# Substitutions in a minibinder against a sugar-binding protein

The starting design was an 87-residue helical minibinder, seated mostly against loops of its target, a monosaccharide ABC transporter substrate-binding protein (CUT2 family) from Actinomycetes. All structures and binding effects here are model predictions, not experimental findings.

Target sequence: MNRPLLLALATSATLAITACSSGSTGGSGNGAAAPEVKAATIDASGPLAGKTVTYIDGLPGNALMEGIAQGLATELNAQGAKVVDVYQTNAQNQLDLAVANQRIQEAIAQDVDAIVAFPLDVNSISPGVAAAKKAGIPLFIFQDLGGLDVTGKLAFPDEERGRDTGKALAEIVGGEGEATVLSGIPTDNIENAVAGAVEGLEAGGLKIVGDPANQRNLKDDAPGAQQIAQGIFAQHPDLDALVVYNSASATGAIAAAKQAGMLDQVKIATMAGEDANIEQLRTGELALSYDFDGTNYGKEMAQLVARSLEGEQLDNEVVEAPLGKIFTQDNVADFVPWPERIQYVELPHTY

Starting design: MTFAEKAKAFAEMIVLVAPEEDKEEVRKRLFKLVDKADAAGGKNKIELGREMLKVPNFDKEEDKQNLKLKFVLIFGIENTEKDLKKL

A model of the two together, with the target as the first chain:
């Protein structure tokens, strides 16, 4: 019955939410058990035996970022590579745009075999990316960000995630009626997912009402989403479908629907569900949760890195990350929490 | 979104965490900063962000650090190397 972690994660914990929230989103849960971690096992007989890879990690304490790092490291370890995980924050765990570039320069000085980065800002790593290319060290980034000359990129399918969510929700409501989208801060990943959701809802036969560009949860938390959703429900009393951009916004929208007496009428979907949304699916308060698993993103990046380290010549190679899985009340019993999907290992970091 | 639209959204994010009694004045000052930066072509995004973050009296330092991250995520791809050192 109780999902106390849901309230503690009000600052958001999906990839889109990670881009919009503090570095404490994944670590602020009340009652979420950290997965048991074990010492890393590196397969000395694997094809990458003797290789080292430095990962310039995103945000400490974020569940999605941790899943990405774990998927990357465990897959590379299984192929024989050692992974060094470093954060791009300063020693006080605060954002410092110079640090990401410094970590890349340090990896170059250590003569690592490959560098993977989760860039928070493209321009902050641009000098390091150029230096790695000059040094002949392959460098890979999460996201398909322009303006960098890298070995490879793992593109995130934000627009398709939104489209799949919107289309599936339209099917749940029966292919007709009114729909809208509760958006967030104007980062590219949220904008792309929101655009996809509008497309999916329309392709599913729903009429878009309101204005997603002006229906923004700028607080990036559940109370902020509740306030925006209250306005949406007051302006659109016949609304049938609402897509929200993140996990905390689903919680806030559900609260607003209860207050408006509309919970049985409006079907709510999140484009970026987390463990906290699973009980909401079971009760029927949430109709749909799109679950994208950061461990799969990490694993796919590891495979791209392995192609390069095994001799394939890659030049700005773009690979799409796997699409997520849609959960509804019908299949919520199949849900497995992200940290239970693979064995997490110790990843000591340096600052 | 345009530079001005993104910057005004960021201004509203700052207003949301500013002390209630200050919100109207903070919004006015932030929008003047945005309008000035937009009139100048939007080239000094990091300096705009630094000036905007000086406007409110933050009750919690963590709110300021969260806003700094969100600023970078909204505008980071367009920053220059010199501007990055200032943030």
């Amino acid at each position: 019955m109780n999902r106390p972690l849901l309230l503690a994660l009000a600052t958001s914990a999906t990839l889109a939410i990670t881009a919009c929230s503090s570095g404490s989103t994944g670590g602020s849960g009340n009652g979420a058990a950290a997965p048991e971690v074990k010492a890393a096992t590196i397969d000395a007989s694997g094809p990458l035996a003797g290789k080292t890879v430095t990962y310039i990690d995103g945000l400490p304490g974020n569940a999605l970022m941790e899943g990405i790092a774990q998927g990357l490291a465990t897959e590379l370890n299984a192929q024989g590579a050692k992974v060094v995980d470093v954060y791009q924050t300063n020693a006080q765990n605060q954002l410092d745009l110079a640090v990401a570039n410094q970590r890349i320069q340090e990896a170059i000085a250590q003569d690592v075999d490959a560098i993977v980065a989760f860039p928070l800002d493209v321009n902050s790593i641009s000098p390091g990316v150029a230096a790695a290319k000059k040094a002949g060290i392959p460098l890979f980034i999460f996201q398909d960000l322009g303006g960098l000359d890298v070995t490879g990129k793992l593109a995130f399918p934000d627009e398709e995630r939104g489209r799949d969510t919107g289309k599936a929700l339209a099917e749940i409501v029966g292919g007709e009626g009114e729909a809208t989208v509760l958006s967030g801060i104007p980062t590219d990943n949220i904008e792309n997912a929101v655009a996809g959701a509008v497309e999916g809802l329309e392709a599913g036969g729903l009429k878009i009402v309101g204005d997603p560009a002006n229906q923004r949860n700028l607080k990036d938390d559940a109370p902020g989403a509740q306030q925006i959703a209250q306005g949406i429900f007051a302006q659109h009393p016949d609304l049938d479908a609402l897509v929200v951009y993140n996990s905390a916004s689903a919680t806030g929208a559900i609260a607003a629907a209860k207050q408006a007496g509309m919970l049985d009428q409006v079907k709510i979907a999140t484009m970026a569900g987390e463990d906290a949304n699973i009980e909401q699916l079971r009760t029927g308060e949430l109709a749909l949760s799109y679950d994208f698993d950061g461990t799969n993103y990490g694993k796919e990046m590891a495979q791209l890195v392995a192609r390069s380290l095994e001799g394939e010549q890659l030049d700005n190679e773009v690979v799409e990350a796997p699409l997520g899985k849609i959960f509804t009340q019908d299949n919520v019993a199949d849900f497995v929490p992200w940290p239970e999907r693979i064995q997490y290992v110790e990843l000591p970091h340096t600052y | 979104m345009t530079f001005a639209e993104k910057a005004k959204a960021f201004a509203e994010m700052i207003v949301l965490v500013a002390p209630e009694e200050d919100k109207e004045e903070v919004r006015k000052r932030l929008f003047k900063l945005v309008d000035k930066a937009d009139a100048a072509g939007g080239k000094n995004k990091i300096e705009l962000g630094r000036e905007m973050l000086k406007v409110p009296n933050f009750d919690k330092e963590e709110d300021k650090q969260n806003l700094k991250l969100k600023f970078v995520l909204i505008f980071g791809i367009e920053n220059t190397e010199k501007d990055l050192k200032k943030l």

Binder Met1, Lys6, Ala9 and Ile74 gathered around target Pro186. Further along helix 1, Met13 and Leu16 covered target Ile185, Leu218 and Lys219. From helix 4, Lys70 formed a salt bridge with target Asp220, while Leu69 and Val72, joined by Leu84 of helix 5, met a patch of target leucines, Leu59, Leu95 and Leu97. This design was the first running best.

1. L16R and L84I replaced binder Leu16, which lay against target Leu218 and Lys219, and binder Leu84, which touched target Leu97. What the pair did was sharply reduce predicted binding, and it was dropped. No reliable pose emerged. Arginine may have been unwelcome beside target Lys219, but the two effects could not be separated.

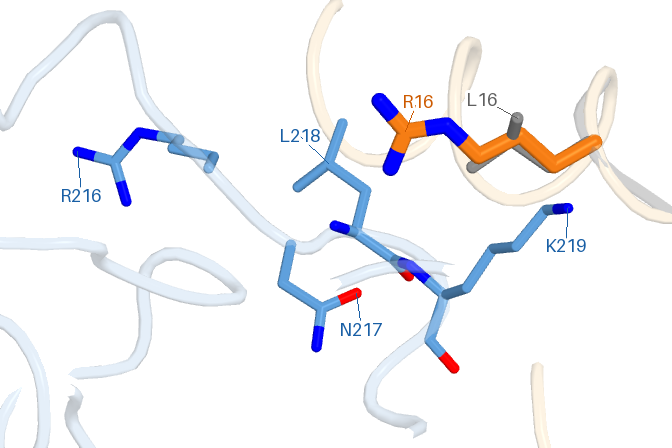
L16R overlaid on the earlier pose, with the old side chain gray, the new one orange, and target Arg216, Asn217, Leu218 and Lys219 blue. Each close-up shows one of several predicted models, with close polar atoms joined by dashes; the description keeps to bonds found in a majority of the models.

2. A9I enlarged a helix 1 alanine that rested on target Pro186. With this substitution, predicted affinity increased, and the design became the running best. Ile9 kept that contact and also reached target Arg216 and Leu218, while the binder shifted and its Met1 left Arg216. The larger hydrophobic side chain probably filled space that alanine had left open.

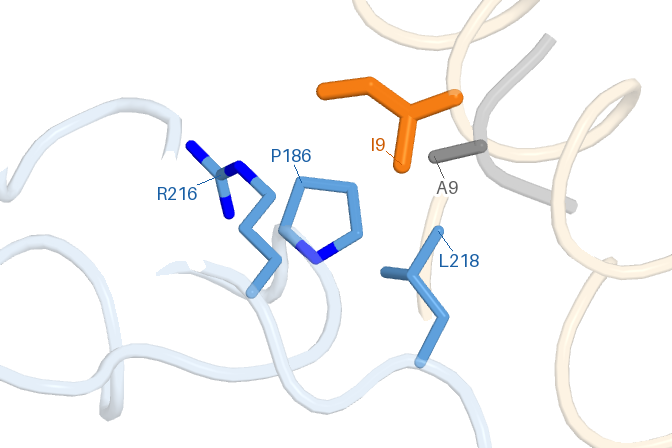
A9I beside target Pro186, Arg216 and Leu218.

3. I9T changed that isoleucine, which spanned target Pro186, Arg216 and Leu218, and L73A shortened a helix 4 leucine that grazed target Ala13, Leu120 and Thr187. Were the binder to take on both, the predicted result would be a large loss of binding, so neither was kept. The binder could not be placed with confidence, perhaps because two helices had lost hydrophobic surface at once.

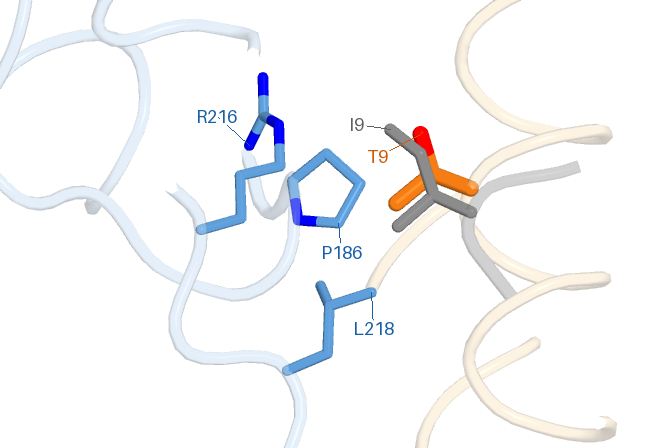
I9T with target Pro186, Arg216 and Leu218.

4. E78L and E81V removed two binder glutamates. Glu78, in a loop, brushed target Asn123, while Glu81, in helix 5, touched target Ala98 and sat near the like charge of target Asp96. What this did was greatly weaken modelled binding, and the running best stood. The pose moved, and neither new residue held a contact. Any relief of repulsion was apparently outweighed, possibly by leaving hydrophobic side chains without partners.

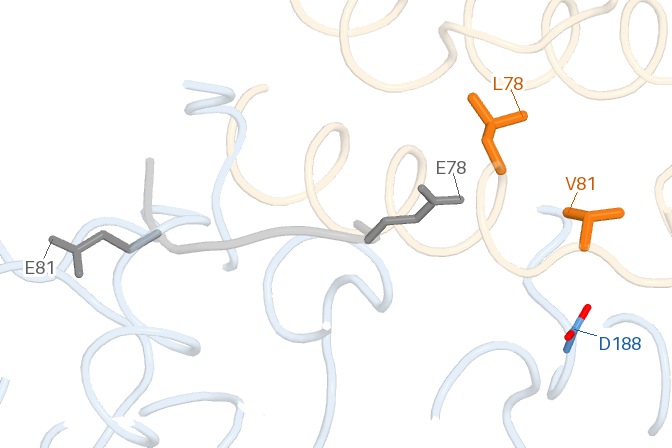
E78L and E81V with target Asp188, the old binder overlaid on the new pose.

5. E62A and I74W both fell in helix 4, where Glu62 touched target Pro4 and Ile74 touched target Pro186. With these in place, expected affinity fell steeply, and both were discarded. There was no dependable pose to inspect. Tryptophan may have crowded the cluster around Pro186, although losing the glutamate could also have mattered.

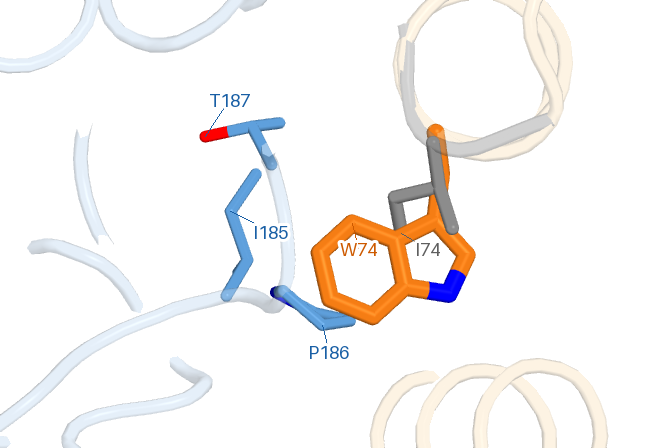
I74W overlaid on the earlier pose, with target Ile185, Pro186 and Thr187.

6. L73I moved the branch point of the binder leucine that skimmed target Ala13, Leu120 and Thr187. Were the binder to adopt it, binding would be expected to weaken, so leucine stayed. Ile73 made the same light contacts plus one with target Thr14, and the backbone of binder Gly76 gained a hydrogen bond to target Asn123. These contacts did not explain the loss.

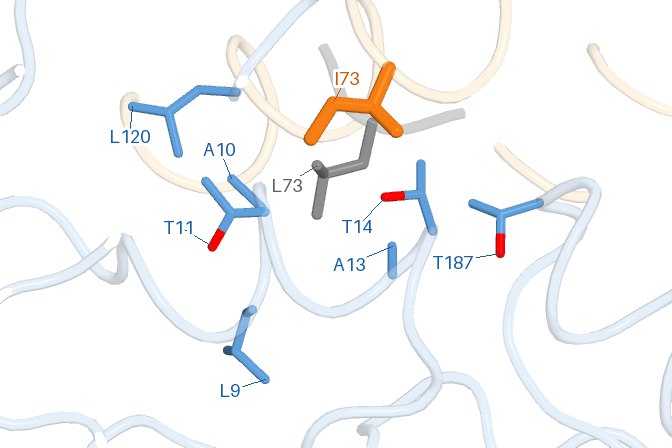
L73I among target residues including Ala13, Thr14, Leu120 and Thr187.

7. I9M replaced the isoleucine lying across target Pro186, Arg216 and Leu218, and Q65Y replaced a helix 4 glutamine just within reach of target Leu6. What they did, basically, was leave predicted binding as it was, and the running best was retained. In a shifted pose, Met9 kept Pro186 and Arg216 but lost Leu218, while Tyr65 met target Leu9. The loss and the gain may have cancelled.

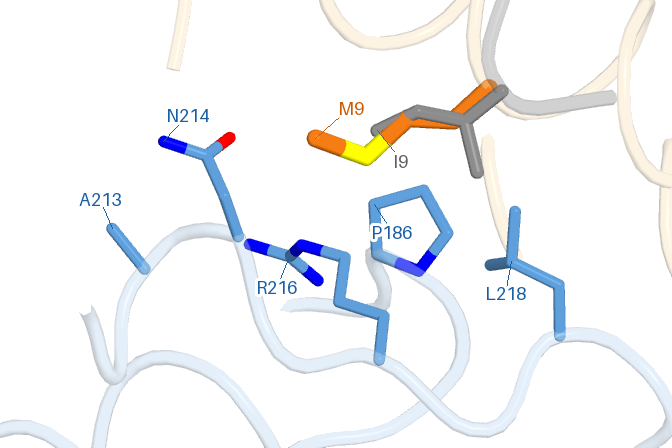
I9M with target Pro186, Ala213, Asn214, Arg216 and Leu218.

8. E12R reversed a helix 1 charge at the edge of target Leu218, and E78L replaced the loop glutamate that brushed target Asn123. Given both, computed affinity decreased, and the design was set aside. The binder moved, with Arg12 lying against Leu218 and Leu78 only skirting target Asp121, Val122 and Asn123. That largely polar stretch may have offered leucine little, though the charge reversal could equally have been responsible.

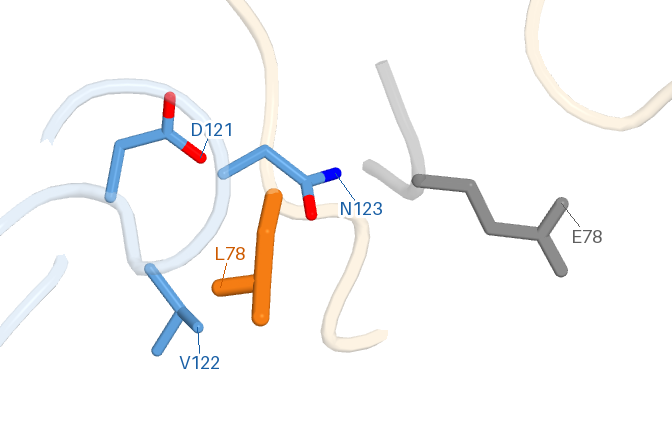
E78L with target Asp121, Val122 and Asn123, the old binder overlaid on the new pose.

9. M1H and E62F altered the binder's first residue, which touched target Pro186, and the helix 4 glutamate against target Pro4. Were the binder to carry both, the modelled result would be much weaker binding, so neither went forward. No trustworthy pose was found. Both designs lacking binder Glu62 had behaved this way, but each also disturbed a contact with target Pro186, leaving the cause open.

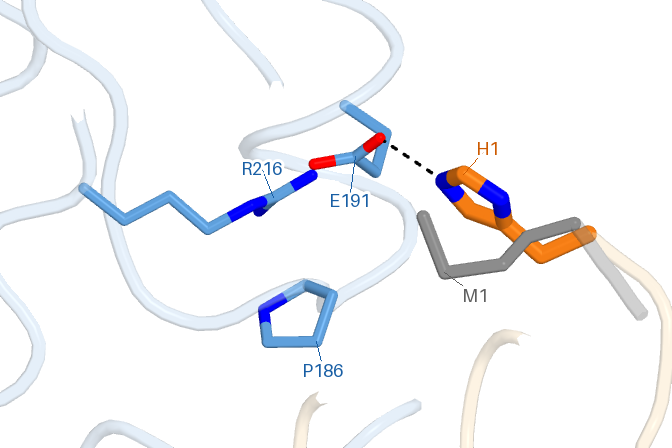
M1H with target Pro186, Glu191 and Arg216.

10. Q65L changed only the helix 4 glutamine that grazed target Leu6. What it did was reduce predicted binding, and glutamine was kept. Leu65 found no lasting partner on the target. Losing so faint a contact hardly accounted for the result.

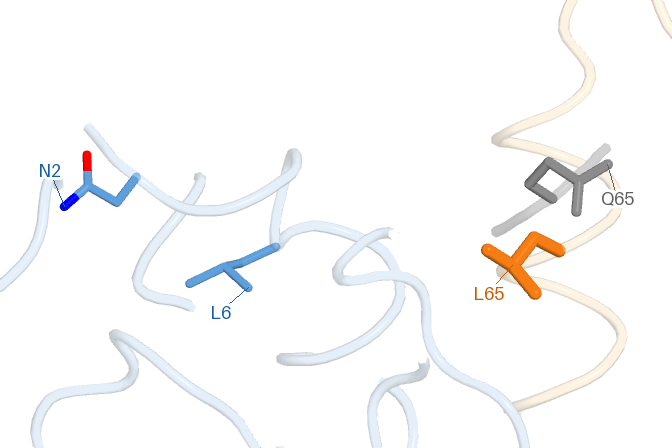
Q65L with target Asn2 and Leu6.

11. K70N shortened binder Lys70, which in the running best only brushed target Ser12, Ile185, Leu218, Lys219 and Asp220. With it, E81Y replaced the glutamate near target Asp96 and Ala98. In this case predicted affinity stayed about level, and the running best was unchanged. The pose shifted, Asn70 met target Leu15, and Tyr81 held no contact. Neither original charge seemed indispensable, at least when they were removed together.

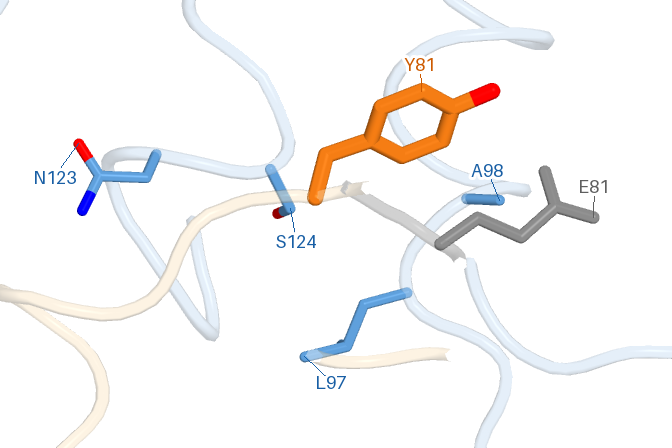
E81Y with target Leu97, Ala98, Asn123 and Ser124, the old binder overlaid on the new pose.

12. T80P and L84I both lay in helix 5, where Thr80 had no stable target contact and Leu84 rested on target Leu97. Were the binder to take them on, the predicted result would be improved binding, and this became the running best, with A9I retained. In the adjusted pose, Pro80 met target Asn123, and Ile84 reached target Ala98 as well as Leu97. Either contact could have helped, and proline often suits the start of a helix. The result also cast suspicion on L16R in design 1.

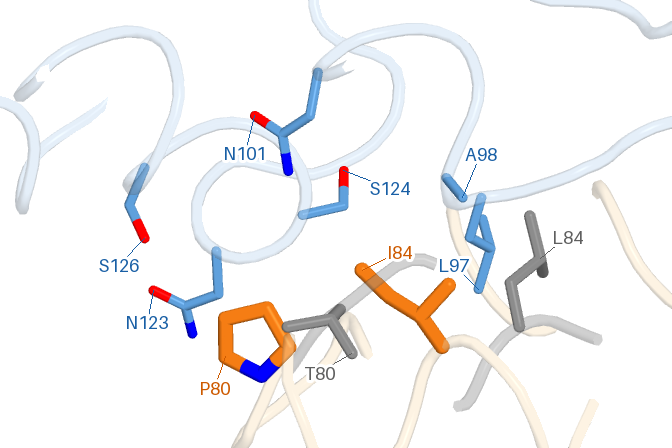
L84I and T80P with target residues including Leu97, Ala98 and Asn123, the old binder overlaid on the new pose.

13. I9P put proline in place of the helix 1 isoleucine bridging target Pro186, Arg216 and Leu218. What it did was cut modelled binding severely, so isoleucine remained. The binder had no convincing placement. Within a helix, proline cannot donate the usual backbone hydrogen bond, so it probably distorted helix 1 besides giving up isoleucine's reach.

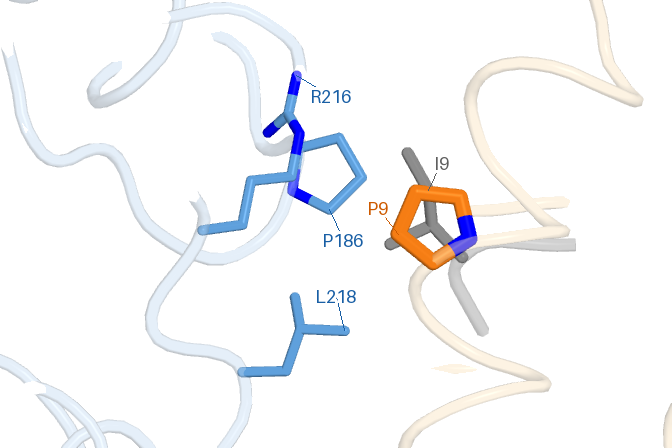
I9P overlaid on the earlier pose, with target Pro186, Arg216 and Leu218.

14. K68M and L69I changed neighbours in helix 4, where Lys68 grazed target Leu95 and Leu69 lay against target Leu59 and Leu95. With the pair, expected affinity rose, and both entered the running best. Met68 held no contact and Ile69 kept only Leu95, but the binder resettled. Its Lys6 gained a salt bridge to target Asp188, its Ile46 reached target Leu97, and its Val72 exchanged target Asp121 for Leu95. The benefit probably came from this reseating, although binder Ile77 lost backbone hydrogen bonds to target Asp121 and Asn123.

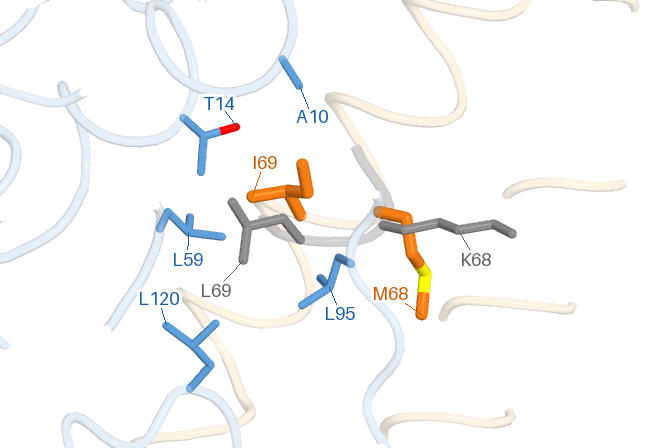
L69I and K68M with target Ala10, Thr14, Leu59, Leu95 and Leu120.

15. K6R and E12V replaced the helix 1 lysine paired with target Asp188 and the glutamate bordering target Leu218. Were the binder to accept both, a large loss of binding would be expected, and they were dropped. Arg6 kept the salt bridge and added a hydrogen bond to the backbone of target Pro186, while Val12 settled on Leu218. However, the pose moved, and binder Asn79 and Lys82 lost their respective hydrogen bond and salt bridge to target Asp144. Those distant losses may have outweighed the local gains.

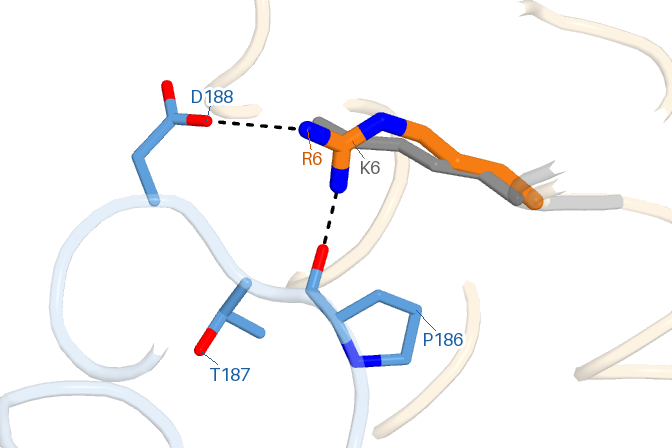
K6R with target Pro186, Thr187 and Asp188.

16. I77F enlarged a binder loop residue nestled against target Leu120 and Leu145. What it did was lower predicted affinity, and the running best stood. Phe77 lost both contacts, making a backbone hydrogen bond to target Asn123 instead. As the binder shifted, its Val72 left target Leu95 and its Lys82 parted from target Asp144. The ring was probably a poor fit for the space isoleucine had occupied.

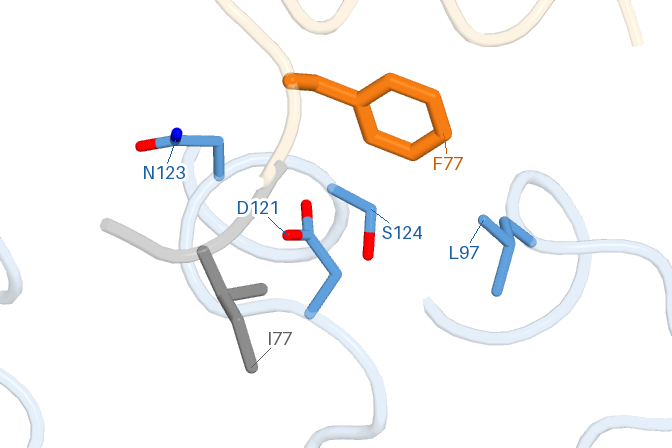
I77F with target Leu97, Asp121, Asn123 and Ser124, the old binder overlaid on the new pose.

17. F3L changed a helix 1 phenylalanine with no persistent target contact, and I9N replaced the isoleucine on target Pro186, Arg216 and Leu218. With both, computed affinity declined, and neither was kept. Leu3 likewise held no contact, and Asn9 retained only Pro186. In the altered pose, binder Pro80 gained target Gly146, but binder Ile46 and Lys82 lost target Leu97 and Asp144, respectively. Polar asparagine probably covered the patch less well, though F3L may have contributed.

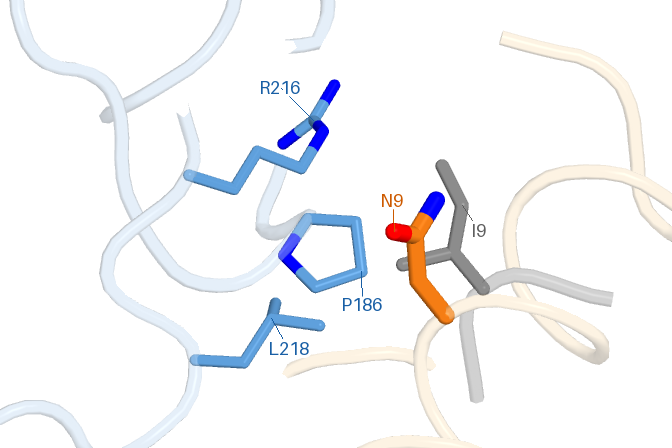
I9N with target Pro186, Arg216 and Leu218.

The overall best was design 14, carrying A9I, K68M, L69I, T80P and L84I. It was predicted to bind far better than the starting design, and its interface was modelled with confidence.

Its sequence: MTFAEKAKIFAEMIVLVAPEEDKEEVRKRLFKLVDKADAAGGKNKIELGREMLKVPNFDKEEDKQNLMIKFVLIFGIENPEKDIKKL

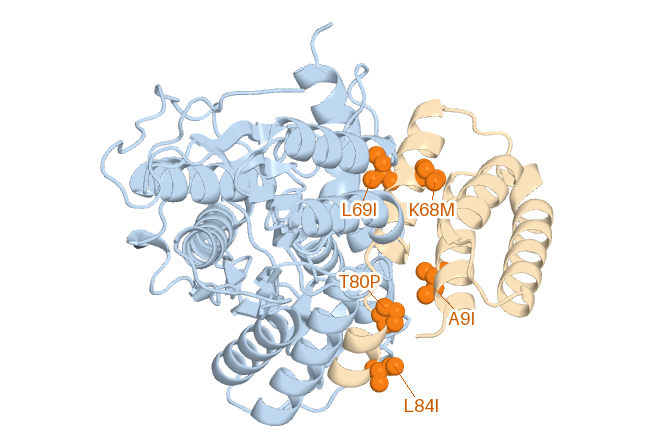
The whole final complex, with the target pale blue, the binder pale orange and the side chains that differ from the start as orange spheres.

The predictions favored hydrophobic cover for target Ile185, Pro186 and Leu218, supplied by binder Met1, Ile9, Met13, Leu16 and Ile74. Position 9 gave the clearest lesson, calling for a sizeable nonpolar side chain: isoleucine beat alanine, and methionine appeared tolerable. A second aliphatic group, binder Ile46, Ile69, Val72 and Ile77, covered target Leu95, Leu97, Leu120 and Leu145, while binder Leu73 met target Ile17 and Thr18.

Around these patches, the favored design paired binder Lys6 with target Asp188 and binder Lys82 with target Asp144, and its Asn79 hydrogen-bonded to the target backbone at Asp144 and Gly146. T80P with L84I, and K68M with L69I, were supported only as pairs.

The predictions argued against proline at binder position 9, leucine at 65, isoleucine at 73 and phenylalanine at 77. Less directly, since the substitutions came in pairs, they disfavored polar residues at 9, arginine at 16, tryptophan at 74 and replacement of the glutamates at 12, 62 and 78. They also cautioned against pursuing a new local contact at the expense of those elsewhere in the interface.